# Changes to a helical minibinder against a DUF2147 domain-containing protein

The starting design is a 68-residue minibinder with three helices, and it has no reliably predicted position on its target. That target is a DUF2147 domain-containing protein from Bacteria candidate phyla, and the sequence used may represent one domain of it.

Target sequence: MLLGTAILFLSFPAGAKSNSPAGSWKTIDDKTGEPKGVVEIWEEKGVLYGKIIETVEKPKDGKPKICDKCEGALKNAPILGLRIIWNLKKDGSEWNGGWILDPDNGKIYRAKMSLLNDGSELEVRGYIGFSFIGRSQVWKRVE

Starting binder: MSEEEFFDLAQEFLENPDSEESRQLVEEMKEFEKMDPRTEKAKRILKKLIKKFLKLLKKYRKKKKKKQ

All structures and binding outcomes here come from computed predictions, not measurements. Each trial changes the template, meaning the best design so far, and is compared with it.

## Trial 1: E4D+F7L

With E4D+F7L, both in the binder's first helix, the design is predicted to bind better. It now takes a definite position, with L7 against target I133, G134 and R135. Binder D4 forms a salt bridge with R135, though it also lies near the like charge of target D102. An ion pair beside a hydrophobic contact plausibly anchors the helix, but this trial cannot divide the credit. Both changes enter the template.

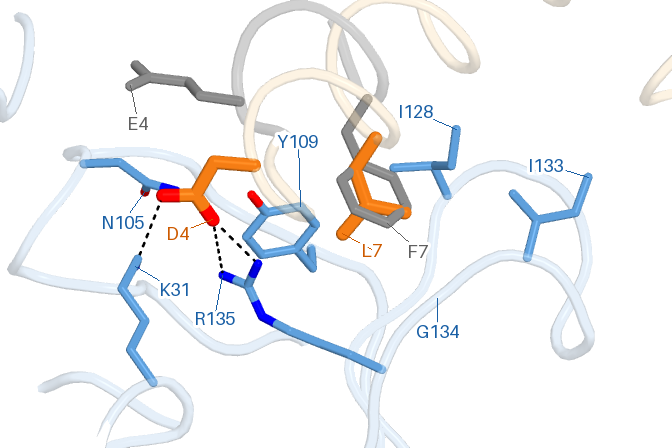
E4D+F7L near target Y109, I128, I133, G134 and R135, with old side chains in gray, new ones in orange and target residues in blue. Here and below, any dashes link polar atoms that lie close in one sampled model; the text goes by what most predictions agree on, which may be fewer bonds.

## Trial 2: E3Q+L7N

The first-helix pair E3Q+L7N ranks lower. In the template, binder E3 rests against target R135, close to the negative charge of target D30, while L7 covers target I133 through R135. The variant has no dependable placement. A polar asparagine may suit the leucine's site poorly, and removing the acid beside R135 may also matter.

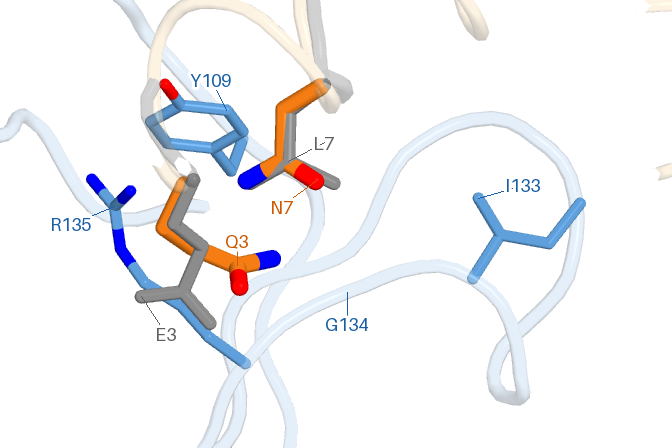
E3Q+L7N overlaid on the template's pose, with target Y109, I133, G134 and R135.

## Trial 3: M29W

M29W, in the second helix, is predicted to be harmful. The methionine lies across target F130, F132 and I133, a hydrophobic stretch of loop, whereas the tryptophan variant cannot be placed with confidence. Both side chains are hydrophobic, so shape is the likelier problem: a flexible methionine can adapt to a space that a rigid indole ring cannot.

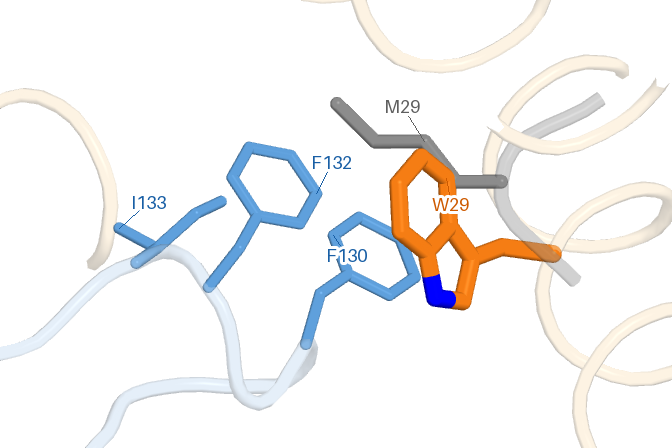
M29W beside target F130, F132 and I133.

## Trial 4: E33L

E33L, also in the second helix, ranks about the same and is not carried forward. The glutamate already touches target F130, and leucine keeps that contact while reaching target G129. Elsewhere, binder F32 and L46 pick up F130, M29 loses target F132 and I133, and D4 sits near target D30 instead of D102. These gains and losses may simply cancel.

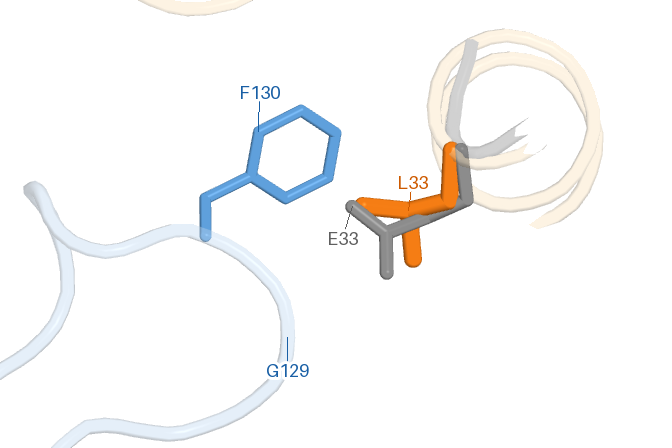
E33L with target G129 and F130, the template overlaid on the variant's pose.

## Trial 5: L7W+F53W

Combining L7W+F53W, in the first and third helices, gives what is expected to be a weaker binder. Both original residues touch target I133, and L7 also meets target G134 and R135. With the tryptophans, no clear binding arrangement emerges. Crowding around I133 is a reasonable guess, though either change could be responsible.

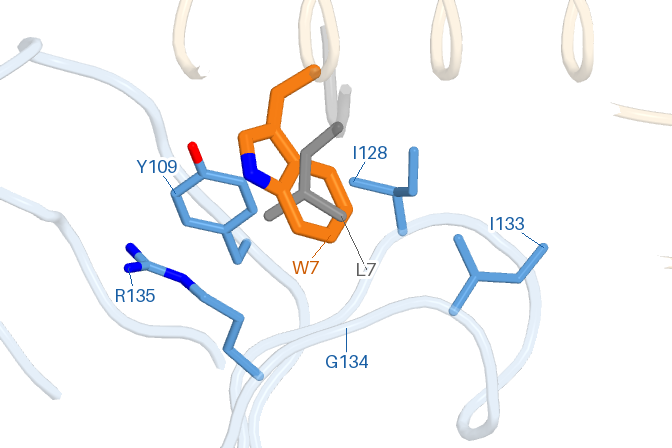
L7W among target Y109, I128, I133, G134 and R135.

## Trial 6: A10K+L46M

The modelled interface deteriorates with A10K+L46M. In the template, first-helix A10 only grazes target I128 and I133, and third-helix L46 leans on target F132. The variant's position is uncertain. A long, charged lysine beside isoleucines is chemically more drastic than exchanging leucine for methionine, but the pair alone cannot show which matters.

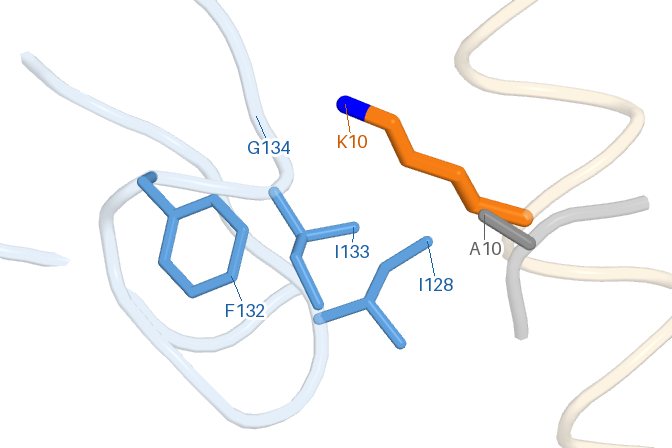
A10K with target I128, F132, I133 and G134.

## Trial 7: F32R

F32R, in the second helix, is predicted to be harmless, ranking about level with the template. The phenylalanine touches target F132, while the arginine finds no lasting partner on the target. Binder I50 gains contact with F132, which may compensate, and M29 loses target I133. The ring at position 32 appears dispensable here, but the change is not kept.

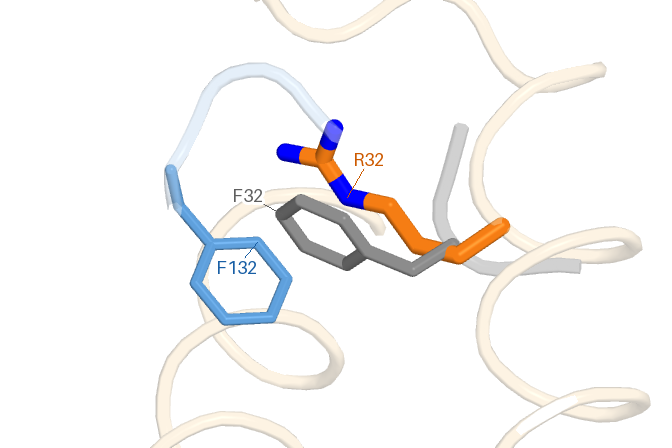
F32R next to target F132.

## Trial 8: L46G

With L46G in the third helix, the design is predicted to bind worse. The side chain that meets target F132 is gone, and the binder no longer settles convincingly on the target. Glycine both removes hydrophobic surface and tends to destabilize helices, so the cost could lie in the interface, the fold or both.

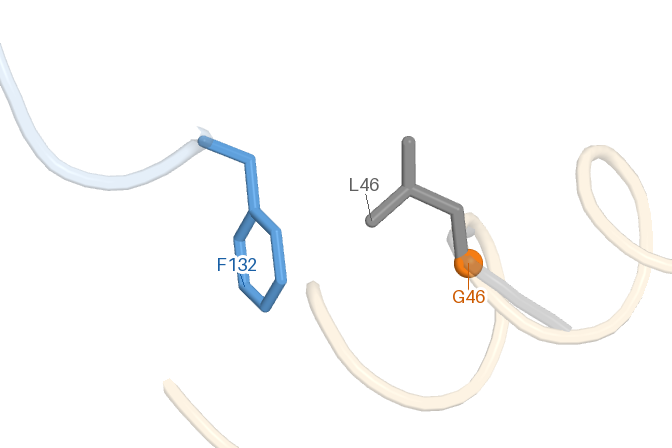
L46G superimposed on the template's pose, beside target F132.

## Trial 9: A10K

On its own, the first-helix change A10K ranks lower. Alanine's light contact with target I128 and I133 gives way to a complex with no reliable geometry, probably because this hydrophobic spot accommodates neither lysine's length nor its charge. A10K is therefore enough to account for trial 6, leaving the effect of L46M unknown.

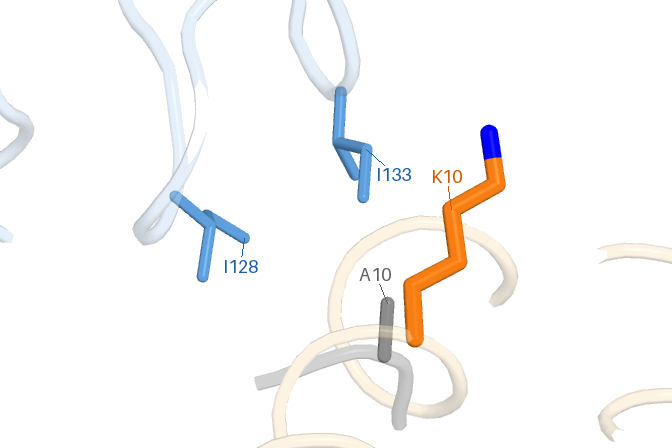
A10K near target I128 and I133.

## Trial 10: L14R

The variant carrying L14R, late in the first helix, is expected to be a weaker binder. The leucine only brushes target I128, F130 and I133, yet with arginine the binder's placement becomes doubtful. As at position 10, a lightly engaged residue can still matter, perhaps because a charge there would face nonpolar side chains without a partner.

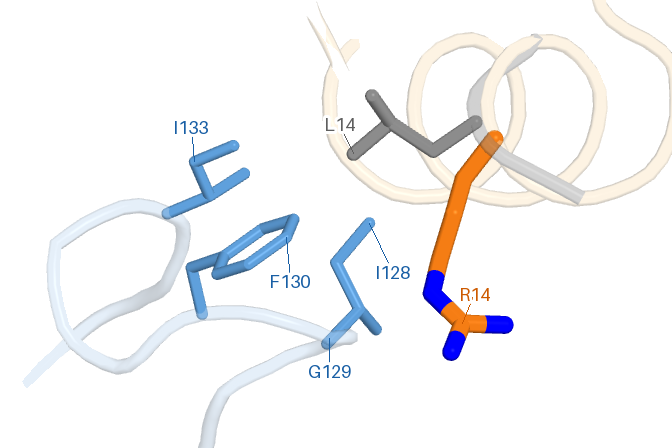
L14R laid over the template's pose, with target I128, G129, F130 and I133.

## Trial 11: L7Q+E33D

L7Q+E33D, spanning the first and second helices, is predicted to be harmful. The template sets L7 against target I133, G134 and R135, and E33 against target F130, but the variant yields no trustworthy contacts. A polar residue at position 7 echoes trial 2, although the shorter aspartate at 33 could also contribute.

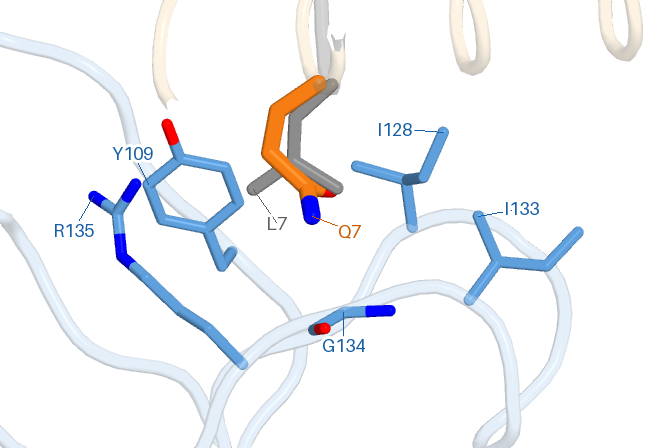
L7Q overlaid on the template's pose, among target Y109, I128, I133, G134 and R135.

## Trial 12: E3Y+K30M

The design with E3Y+K30M is predicted to bind worse. Before the changes, first-helix E3 touches target R135 and second-helix K30 touches target F130. Afterwards, the binder has no well-defined position. Taking an acid away from target D30 and offering F130 a methionine both look sensible, but losing a negative charge beside R135 may outweigh them. The effects cannot be separated here.

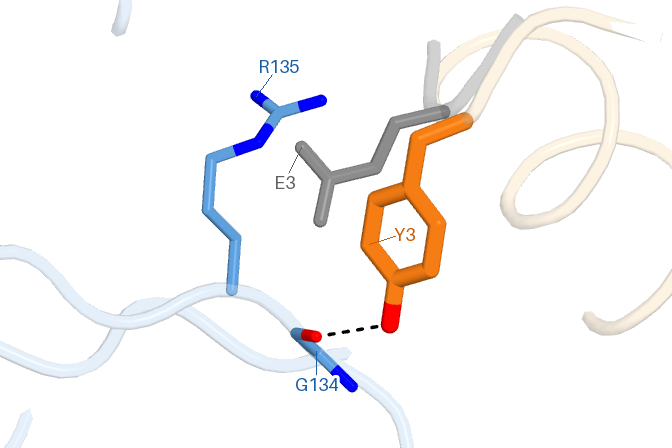
E3Y beside target G134 and R135.

## Trial 13: Q11R

With Q11R, in the first helix, the modelled interface improves greatly. The glutamine rests on target I128, and arginine preserves that contact while adding a hydrogen bond to the backbone of I108, in a target strand. Its long side chain seems able to lie along the isoleucine and still deliver a donor to a backbone carbonyl. Unlike the charges tried at positions 10 and 14, this one has an evident polar partner. Q11R joins the template.

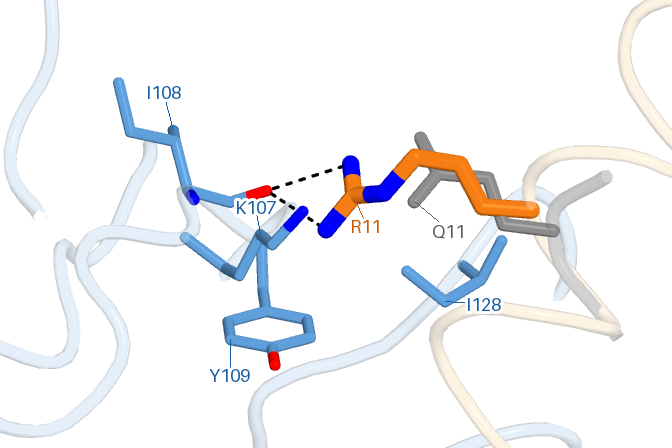
Q11R with target K107, I108, Y109 and I128.

## Trial 14: S19T

S19T, in a binder loop, ranks lower. Neither serine nor threonine makes sustained contact with the target, and the only difference elsewhere is that binder I50 now touches target F132. The contacts do not explain this result.

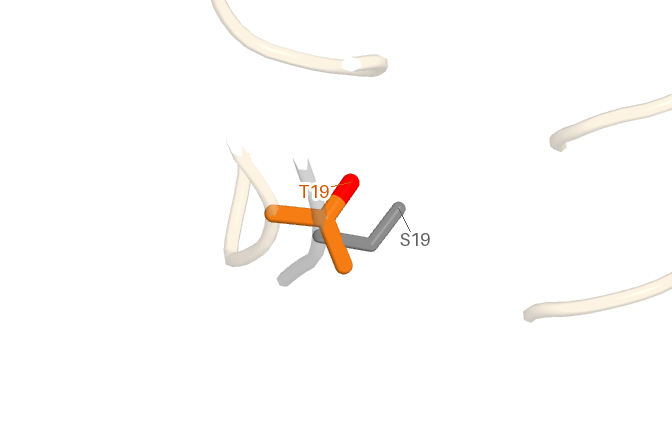
S19T, with no target residue near enough to be shown.

## Trial 15: F32A+L46H

F32A+L46H, in the second and third helices, is expected to make a weaker binder. Both positions still touch target F132. Binder F6 even gains contact with target I133, and E33 forms hydrogen bonds with target S131, including its backbone. A small alanine and a more polar histidine may cover F132 less well despite these additions, but neither change can be singled out.

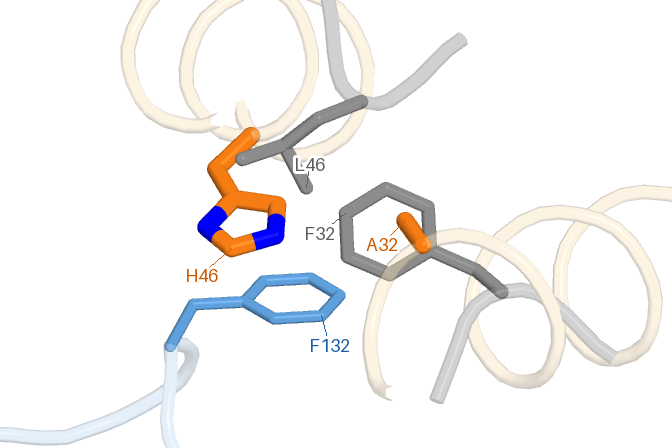
F32A+L46H around target F132.

## Trial 16: E3A

The modelled interface deteriorates with E3A, near the start of the first helix. Alanine removes the like-charge pairing with target D30, but it hardly reaches target R135, on which the glutamate rests. This suggests that a long acidic side chain beside R135 is worth more than relief from the nearby repulsion.

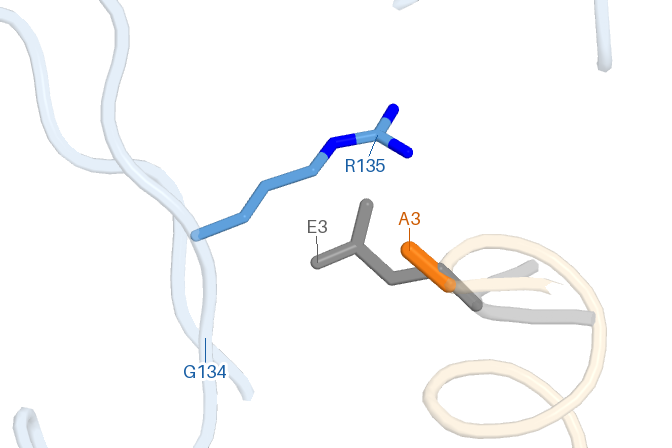
E3A next to target G134 and R135.

## Trial 17: F53L

F53L, in the third helix, is predicted to be helpful. Leucine touches target I133 just as phenylalanine does, and the new contacts appear in the first helix, where F6 meets target I133 and L14 settles against target I128. The smaller side chain may allow that helix to sit closer to the target. F53L is carried into the template.

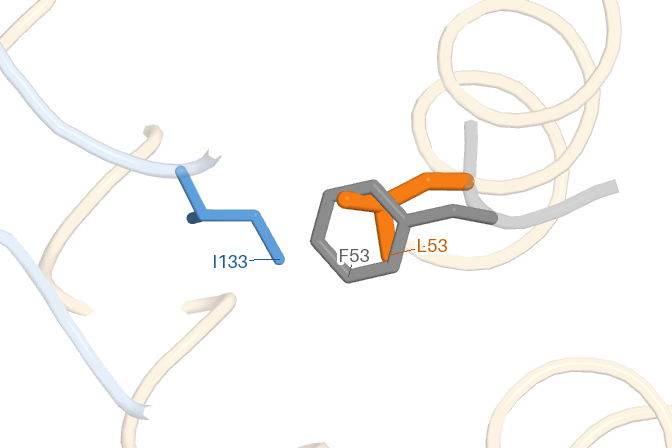
F53L beside target I133.

## Trial 18: L7F

L7F restores the starting residue in the first helix, and the design is predicted to bind worse. In the current template, L7 touches target Y109, I128, I133, G134 and R135. Phenylalanine keeps all but Y109. This isolated change supports a preference for leucine, whose branched shape probably fits better than a flat ring. A site selective for both shape and hydrophobicity would also fit the paired trials with tryptophan, asparagine and glutamine.

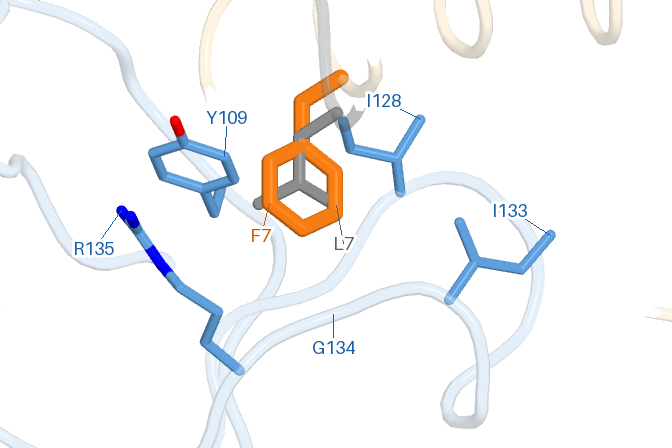
L7F among target Y109, I128, I133, G134 and R135.

## Trial 19: L46H+K52R

The third-helix pair L46H+K52R ranks far lower. Histidine retains the leucine's contact with target F132, and neither residue at position 52 engages the target consistently. In the first helix, however, L14 loses target I128 and F130, hinting at a shift in how the binder sits. L46H is the natural suspect because it also appears in trial 15, but it is never tested alone.

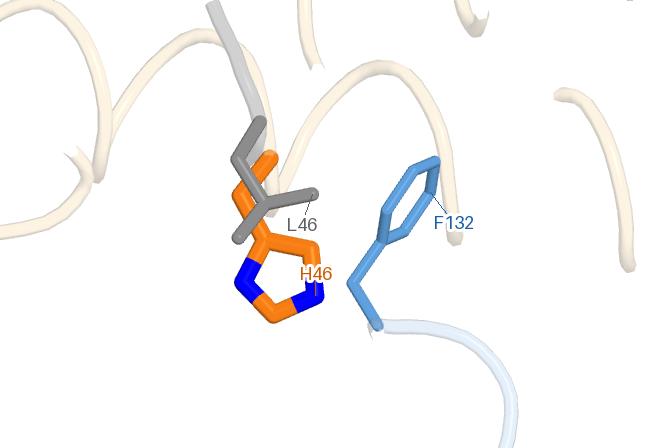
L46H next to target F132.

## The final design: E4D+F7L+Q11R+F53L

The best design overall is the template from trial 17, carrying E4D+F7L+Q11R+F53L. It is predicted to bind far better than the starting design, and its interface is modelled with confidence.

Final sequence: MSEDEFLDLAREFLENPDSEESRQLVEEMKEFEKMDPRTEKAKRILKKLIKKLLKLLKKYRKKKKKKQ

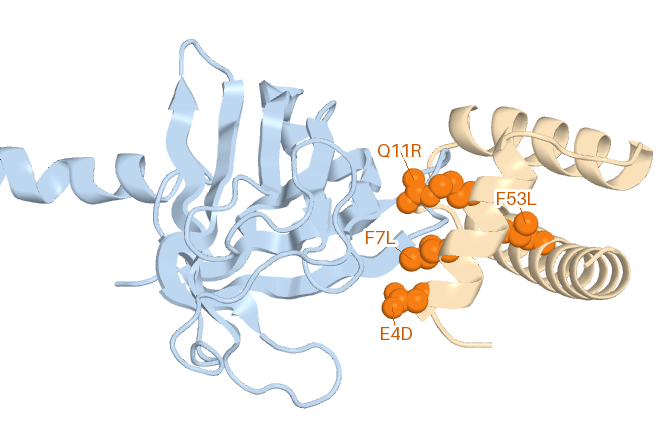
The whole final complex, with the target in pale blue, the binder in pale orange and the side chains changed by E4D+F7L+Q11R+F53L as orange spheres.

## What this target wants from a binder

The predictions favor hydrophobic side chains of moderate size over the target loop from I128 to I133. Binder L7 links this loop to target Y109, G134 and R135, while L14 covers target I128 and F130. Binder M29 lies against F130 and F132, L46 against F132, and F6 and L53 against I133. Leucine ranks above phenylalanine at both 7 and 53. Binder K30, F32 and E33 also touch the loop's aromatic rings, though 32 tolerates arginine and 33 tolerates leucine.

Around this patch, the predictions favor charged residues with specific partners. Arginine at binder position 11, reaching the backbone of target I108, gives the largest predicted gain. In the final model, binder E3 and D4 form salt bridges with target R135, and binder D8, which no trial changes, forms one with target K107.

The predictions argue against long positive side chains at binder positions 10 and 14, tryptophan at 29, glycine at 46, alanine at 3 and, for reasons the contacts leave open, threonine at 19. Polar residues or tryptophan at 7 and histidine at 46 also look unfavorable, although that evidence comes only from paired changes.